Scientist: The target is a WYL domain-containing protein from Streptomyces: MSAQAWPFRATVTLHESAAAVADRVWPGMGVLEPLDDHSCLLHLGADNPRDLAWMITSVDADFSLTEAPPELAEALRAQAVRCLTAVRET

The starting minibinder is: SEEERRLAERVIELAREVEREFLRQYPNEFESAIALGAARIDGRNFQAQLDYRRNARGVYELESAHAREVDARGRKIAEVDLRELARRYGIPFN

Backbone model:
């Protein structure tokens, strides 16, 4: 787990407090910055944008992209399409 | 015993790596932060959480540090205070 300089880095706002989400941020290494009782920032990096998307959504919290590369937005969009497709085929 | 001490050393090294990466990437950017990391050690899954707050001099102080073992589904099996673990086995830890 060595990440001197991640090629893909992001900051997202989670719409839950840092205390509320801390035990859910475990797929890799990340940093929570507390903001208030209802929000925090999640700072993270990964070798590819698909890992970033997976790591962010694995927190299982509502979120907004605060600072993100365009590759992350595309990965999140692709993940959302796959999820919607799977649900429609039920 | 000896197996327990070796595991404790590996878990504390995970925490040191978490701290090292946190300080490298964010040396003085937050008033408080929770640095998190995970590793697989001897086929077992461990997570470390280090809570920091900047003091009046602008230096991060470690407020608490914990590690936990989780099963394959992510359920907590055990949790330990890392400062207490380090003290128990005589392992250096900040």
């Amino acid at each position: 787990m060595s990440a001197q300089a991640w090629p893909f880095r992001a900051t997202v706002t989670l719409h839950e407090s840092a205390a509320a989400v801390a035990d859910r941020v475990w797929p890799g290494m990340g940093v929570l910055e507390p903001l208030d009782d209802h929000s925090c920032l999640l700072h993270l990096g990964a070798d590819n944008p698909r890992d970033l998307a997976w790591m962010i959504t694995s927190v299982d919290a509502d979120f907004s992209l605060t600072e993100a590369p365009p590759e992350l937005a595309e990965a999140l969009r692709a993940q959302a399409v796959r999820c919607l497709t799977a649900v429609r085929e039920t | 015993s000896e197996e327990e001490r070796r595991l404790a050393e590996r878990v504390i090294e995970l925490a040191r790596e978490v701290e090292r990466e946190f300080l490298r990437q964010y040396p003085n950017e937050f008033e408080s932060a929770i640095a998190l990391g995970a590793a697989r050690i001897d086929g077992r899954n461990f997570q470390a959480q280090l809570d920091y707050r900047r003091n009046a001099r602008g230096v991060y102080e470690l407020e608490s540090a914990h590690a936990r073992e989780v099963d394959a589904r992510g359920r907590k099996i055990a949790e330990v205070d890392l400062r207490e673990l380090a003290r128990r086995y005589g392992i250096p830890f900040n």

Colleague: All structures and binding outcomes here are computed, not measured.

Scientist: Would ordering E21L with Y26L give me a better binder?

Colleague: No, a far worse one is predicted. The binder's helical Glu21 rests against target Met29, and its loop residue Tyr26 against Val31 and His43. The variant has no reliable placement, perhaps because leucine cannot replace tyrosine's broad ring.

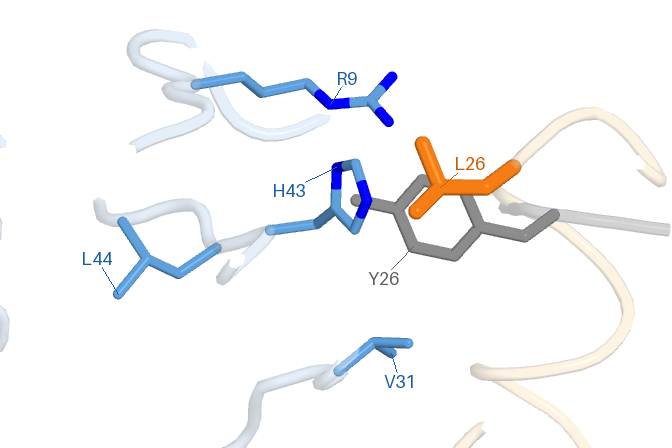
Y26L, overlaid on the earlier pose, near target Val31 and His43, with old side chains gray, new ones orange and target residues blue. In every panel, a dashed line is a polar contact in that particular model; the text goes by what most predictions agree on, which may be fewer bonds.

Scientist: Is the binder improved by E21D, R24K and Q47E?

Colleague: It appears not; predicted binding worsens sharply. Binder Glu21 and Arg24 originally meet target Met29 and Gln4, while Gln47 hydrogen-bonds to Trp26. Docking becomes uncertain, possibly because glutamate lacks glutamine's hydrogen-bond donor.

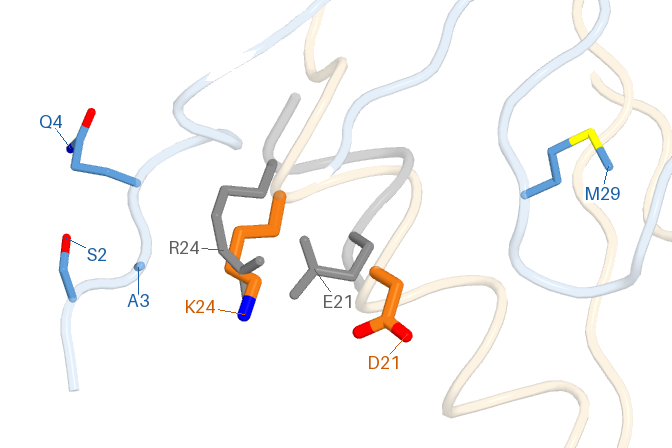
R24K and E21D near target Gln4 and Met29.

Scientist: Before I order A33E, does it hurt binding?

Colleague: Yes, predicted binding suffers badly. Ala33, in the binder's first strand, grazes target Val31, Leu32 and Pro34. Glutamate yields no dependable pose, suggesting a poor fit beside these nonpolar residues.

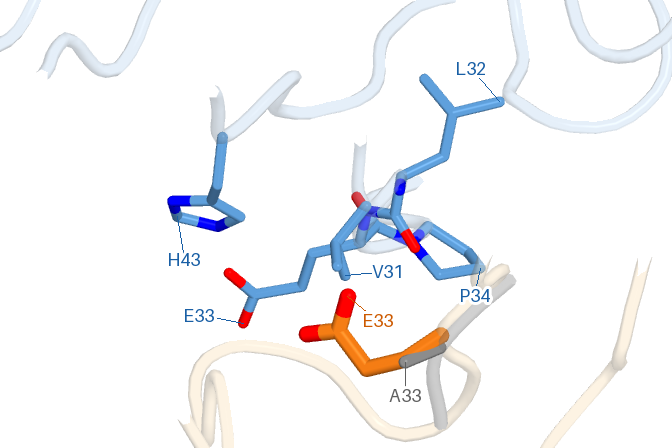
A33E, overlaid on the earlier pose, near target Val31, Leu32 and Pro34.

Scientist: How does E21I with F22W rank against the current lead?

Colleague: Far below it in predicted binding. These binder helix positions cover target Met29 and Val31, and the new complex is unresolved. Tryptophan may be too bulky, but isoleucine could also be responsible.

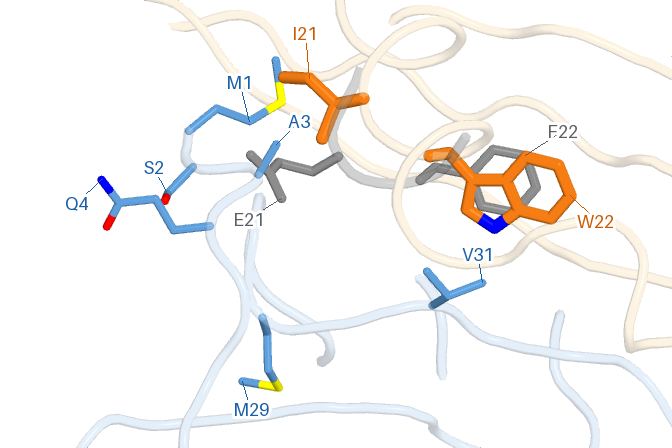
E21I and F22W near target Met29 and Val31.

Scientist: Would Q25K, F30L and A33S give me a better binder?

Colleague: No, a much worse one is expected, with no convincing pose. Binder Gln25 and Ala33 make only glancing contact, but Phe30 lies across target Val31, Glu33 and His43. Losing that ring is a plausible cause.

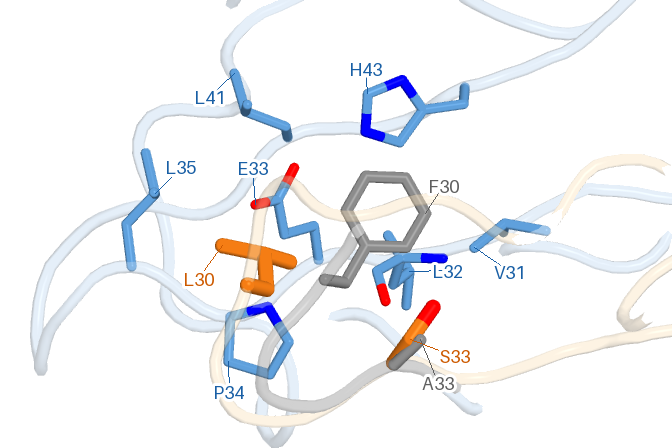
F30L and A33S, overlaid on the earlier pose, near target Val31, Glu33 and His43.

Scientist: Do A35I and A48V improve things?

Colleague: Apparently not; modelled binding falls steeply. These binder strand alanines just brush target Gly30 and Trp26. Branched replacements may crowd the interface, though the uncertain pose cannot confirm that.

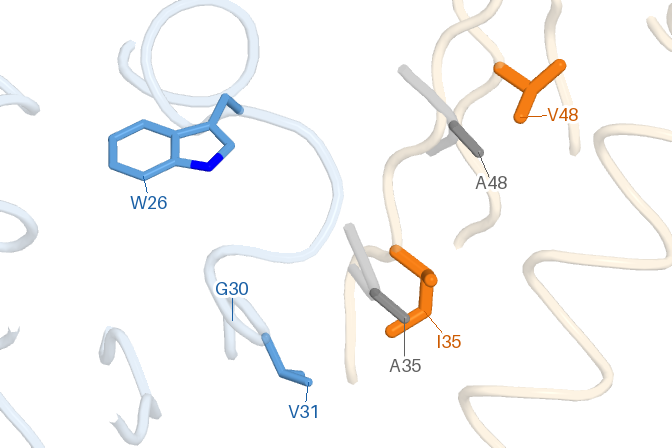
A35I and A48V near target Trp26 and Gly30.

Scientist: Does S32Q with R68N hurt binding?

Colleague: Yes, predicted binding suffers. Binder Ser32 skims target residues Leu32 to Pro34, and Arg68 leans on Trp26. Asparagine may be too short to cover that ring, but the variant's placement is doubtful.

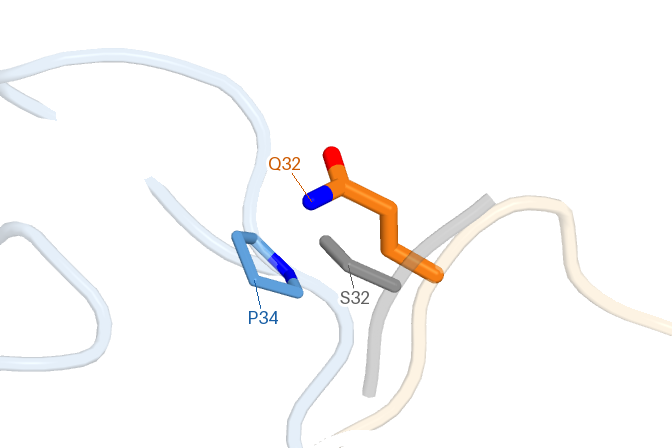
S32Q near target Pro34.

Scientist: Where does V70Y rank?

Colleague: Above the current lead in predicted binding, so it carries forward. Val70, in the binder's third strand, makes no lasting contact. Tyrosine reaches target Trp26 and hydrogen-bonds to the Asp23 backbone, apparently using both ring and hydroxyl. Binder Gln47 also gains hydrogen bonds to the Ala22 and Val25 backbones, and Lys76 forms a salt bridge with Asp23.

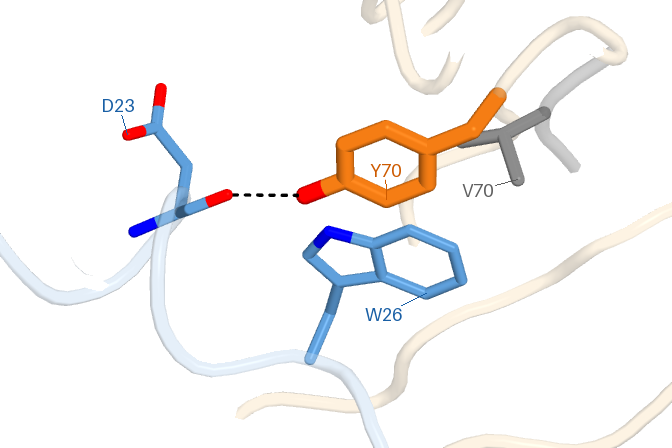
V70Y near target Asp23 and Trp26.

Scientist: Would adding V18I and E21G give me a better binder?

Colleague: No, a far worse one, by prediction. Binder position 18 largely loses its hold on target Met29, while position 21 has no persistent contact before or after. Gln47's bond to target Val25 and Tyr70's contact with Trp26 also disappear. Glycine may loosen the helix.

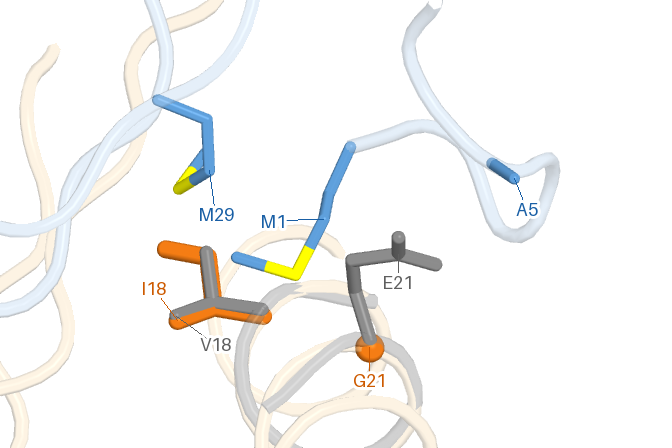
V18I and E21G near target Met29.

Scientist: Is the current lead improved by F22L, R24Y and Y70V?

Colleague: It appears not; predicted binding worsens. Binder Leu22 still meets target Val31, and Tyr24 expands a slight contact to span Ala3 to Ala5, including a hydrogen bond to Ala5's backbone. But Val70 surrenders tyrosine's contacts, and binder Leu36 loses its backbone bond to target Gly30. The losses seem to outweigh the gains.

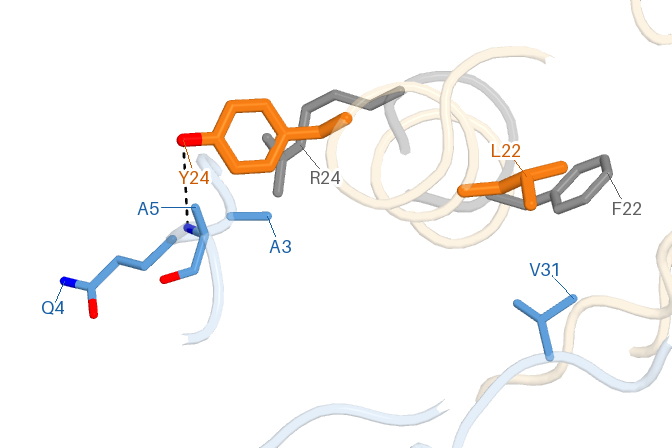
R24Y and F22L near target Ala3, Gln4, Ala5 and Val31.

Scientist: Before I order S32E with Q47E, do they hurt?

Colleague: Yes, severely in the prediction, leaving no credible pose. Binder Ser32 sits near target Glu33, so an acid might be repelled. Glu47 could not donate hydrogen bonds to the target's Ala22 and Val25 backbones as glutamine can.

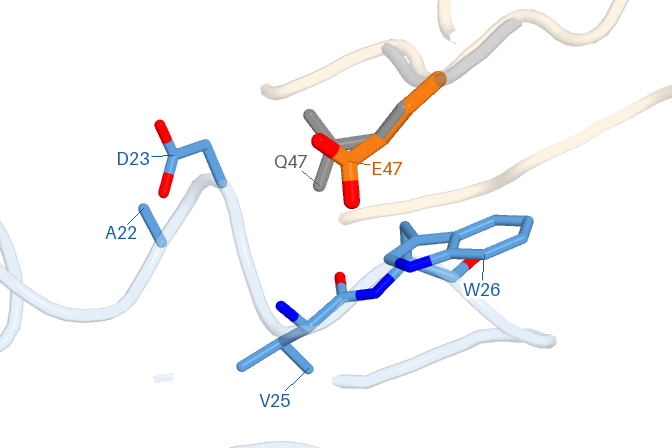
Q47E, overlaid on the earlier pose, near target Ala22, Val25 and Trp26.

Scientist: How does Y26S with I34W and Y70H rank?

Colleague: Far below the current lead in predicted binding, with docking unsettled. Binder Tyr26 covers target Val31, Ile34 meets Ala18 while pairing with Leu32's backbone, and Tyr70 holds Asp23 and Trp26. With all three disturbed, no single cause stands out.

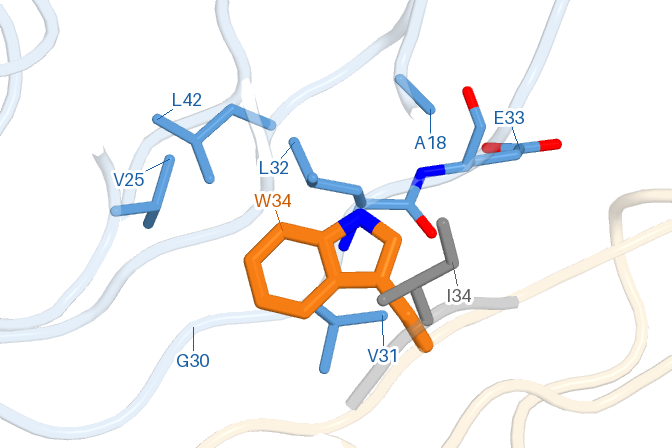
I34W, overlaid on the earlier pose, near target Ala18 and Leu32.

Scientist: Would Q25L and A38G give me a better binder?

Colleague: Yes, a better one is predicted, and both changes stay. Binder position 25 only trades light contacts, target Ala5 and Trp6 for Gln4 and Arg9. Gly38 turns alanine's faint touch into a backbone hydrogen bond with target Gly28, perhaps because it can approach more closely. Binder Asn45 gains contact with Trp26, though Val18 slips from Met29.

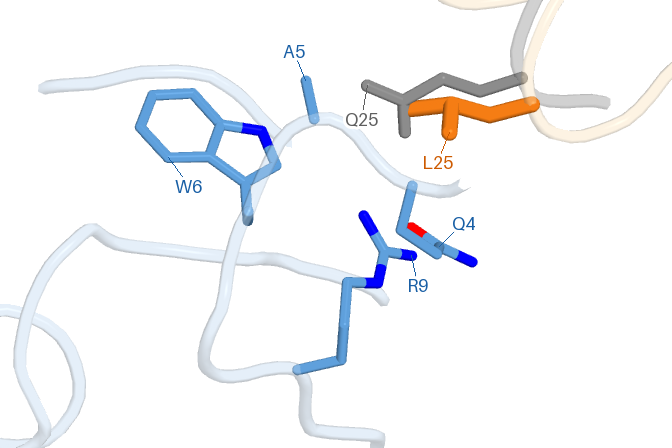
Q25L near target Gln4, Ala5, Trp6 and Arg9.

Scientist: Do V18L, L36T and G74P improve it?

Colleague: It appears so; predicted binding improves, making this the current lead. Binder Leu18 restores contact with target Met29, joined by Leu25. Thr36 keeps the backbone pairing with Gly30 but exchanges leucine's nonpolar contacts for hydrogen bonds to the Val25 and Gly30 backbones. In a binder loop, Pro74 settles against Trp26, which glycine hardly reaches, while Asn45 lets go. This step cannot separate the three contributions.

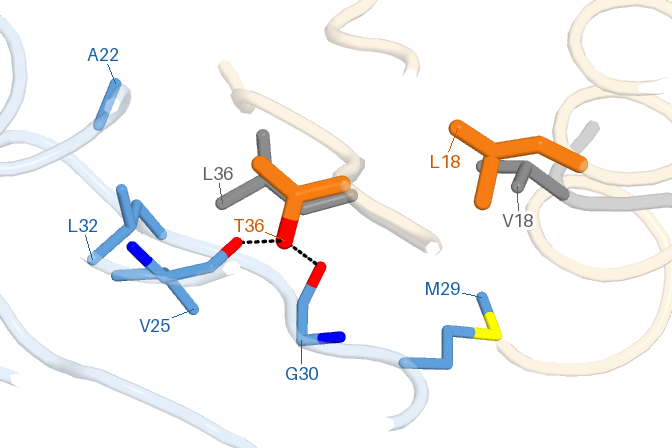
L36T and V18L near target Val25, Met29 and Gly30.

Scientist: Does I34L hurt binding?

Colleague: Yes, predicted binding drops drastically. Binder Ile34 nestles against target Ala18, Ala22 and Leu32, and pairs with Leu32's backbone. Leucine is the same size yet gives no trustworthy pose, so isoleucine's shape and preference for strands probably matter.

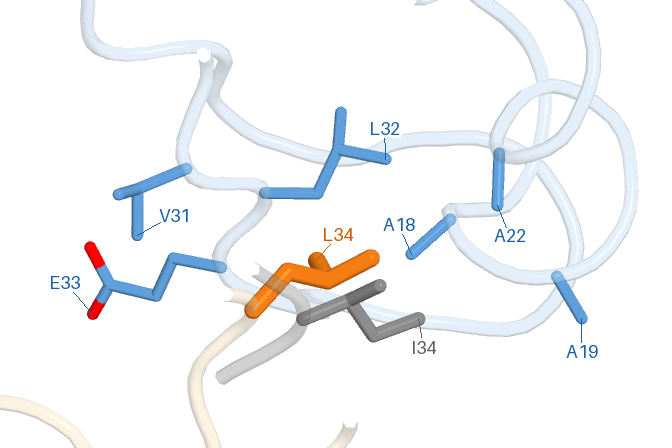
I34L, overlaid on the earlier pose, near target Ala18, Ala22 and Leu32.

Scientist: Where does F22L with A33L rank?

Colleague: Far below the current lead in modelled binding, without a clear pose. Binder Phe22 covers target Val31, and Ala33 grazes it. Leu22 keeps that contact in an earlier step, so suspicion falls on Leu33, though it is not isolated.

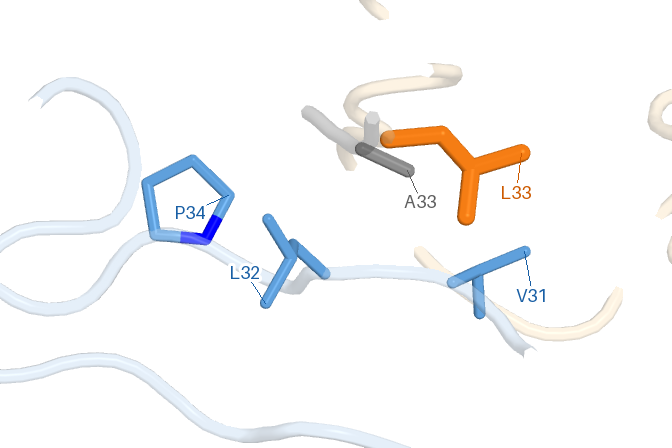
A33L near target Val31, Leu32 and Pro34.

Scientist: Would Y26M, A33S and I34L give me a better binder?

Colleague: No, a far worse one is expected, and its position is indeterminate. Binder Tyr26 and Ala33 border target Val31, but I34L alone produces a similar loss, so this step says little about them.

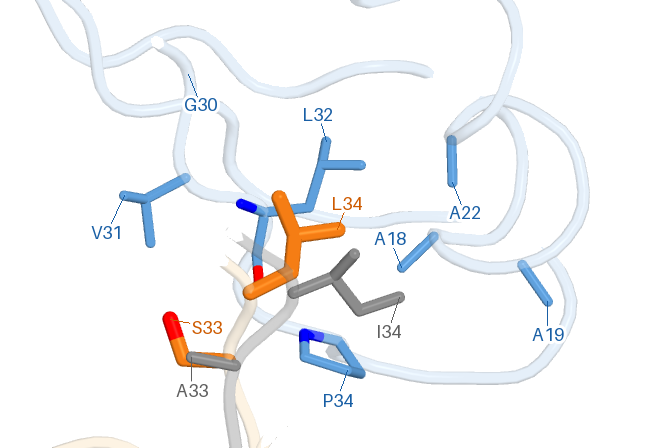
I34L and A33S, overlaid on the earlier pose, near target Ala18, Val31 and Leu32.

Scientist: Which design comes out best?

Colleague: The one carrying V18L, Q25L, L36T, A38G, V70Y and G74P, with a confidently modelled interface and far better predicted binding than the start: SEEERRLAERVIELARELEREFLRLYPNEFESAIATGGARIDGRNFQAQLDYRRNARGVYELESAHAREYDARPRKIAEVDLRELARRYGIPFN

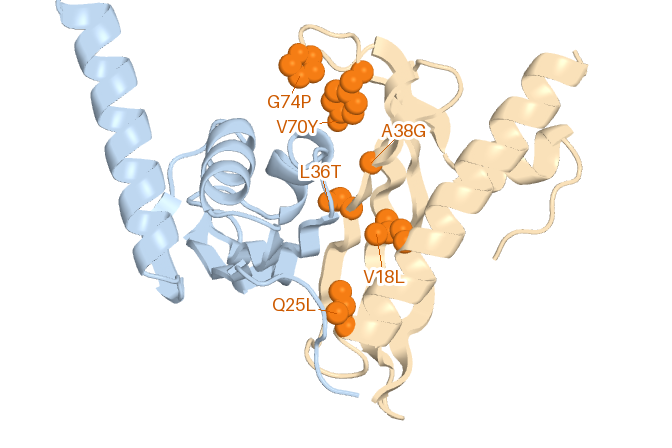
The final complex, target pale blue and binder pale orange, with changed side chains as orange spheres.

Scientist: What does this target want from a binder?

Colleague: The predictions favor a strand pairing with target Leu32, Gly30 and Gly28 through binder Ile34, Thr36 and Gly38: a beta-branched hydrophobe, a small hydroxyl side chain and a glycine. Beside it, binder leucines 18 and 25 cover target Met29, and aromatic rings at 22, 26 and 30 cover Val31. Binder Gln47, Tyr70 and Pro74 surround target Trp26, with the first two hydrogen-bonding to nearby backbone, while Lys76 complements Asp23's charge.

The clearest things to avoid are leucine at binder position 34 and glutamate at 33. Glutamate at 47, smaller residues at 26 or 30, and bulkier ones at 35 or 48 also look unfavorable, though these appear only alongside other changes.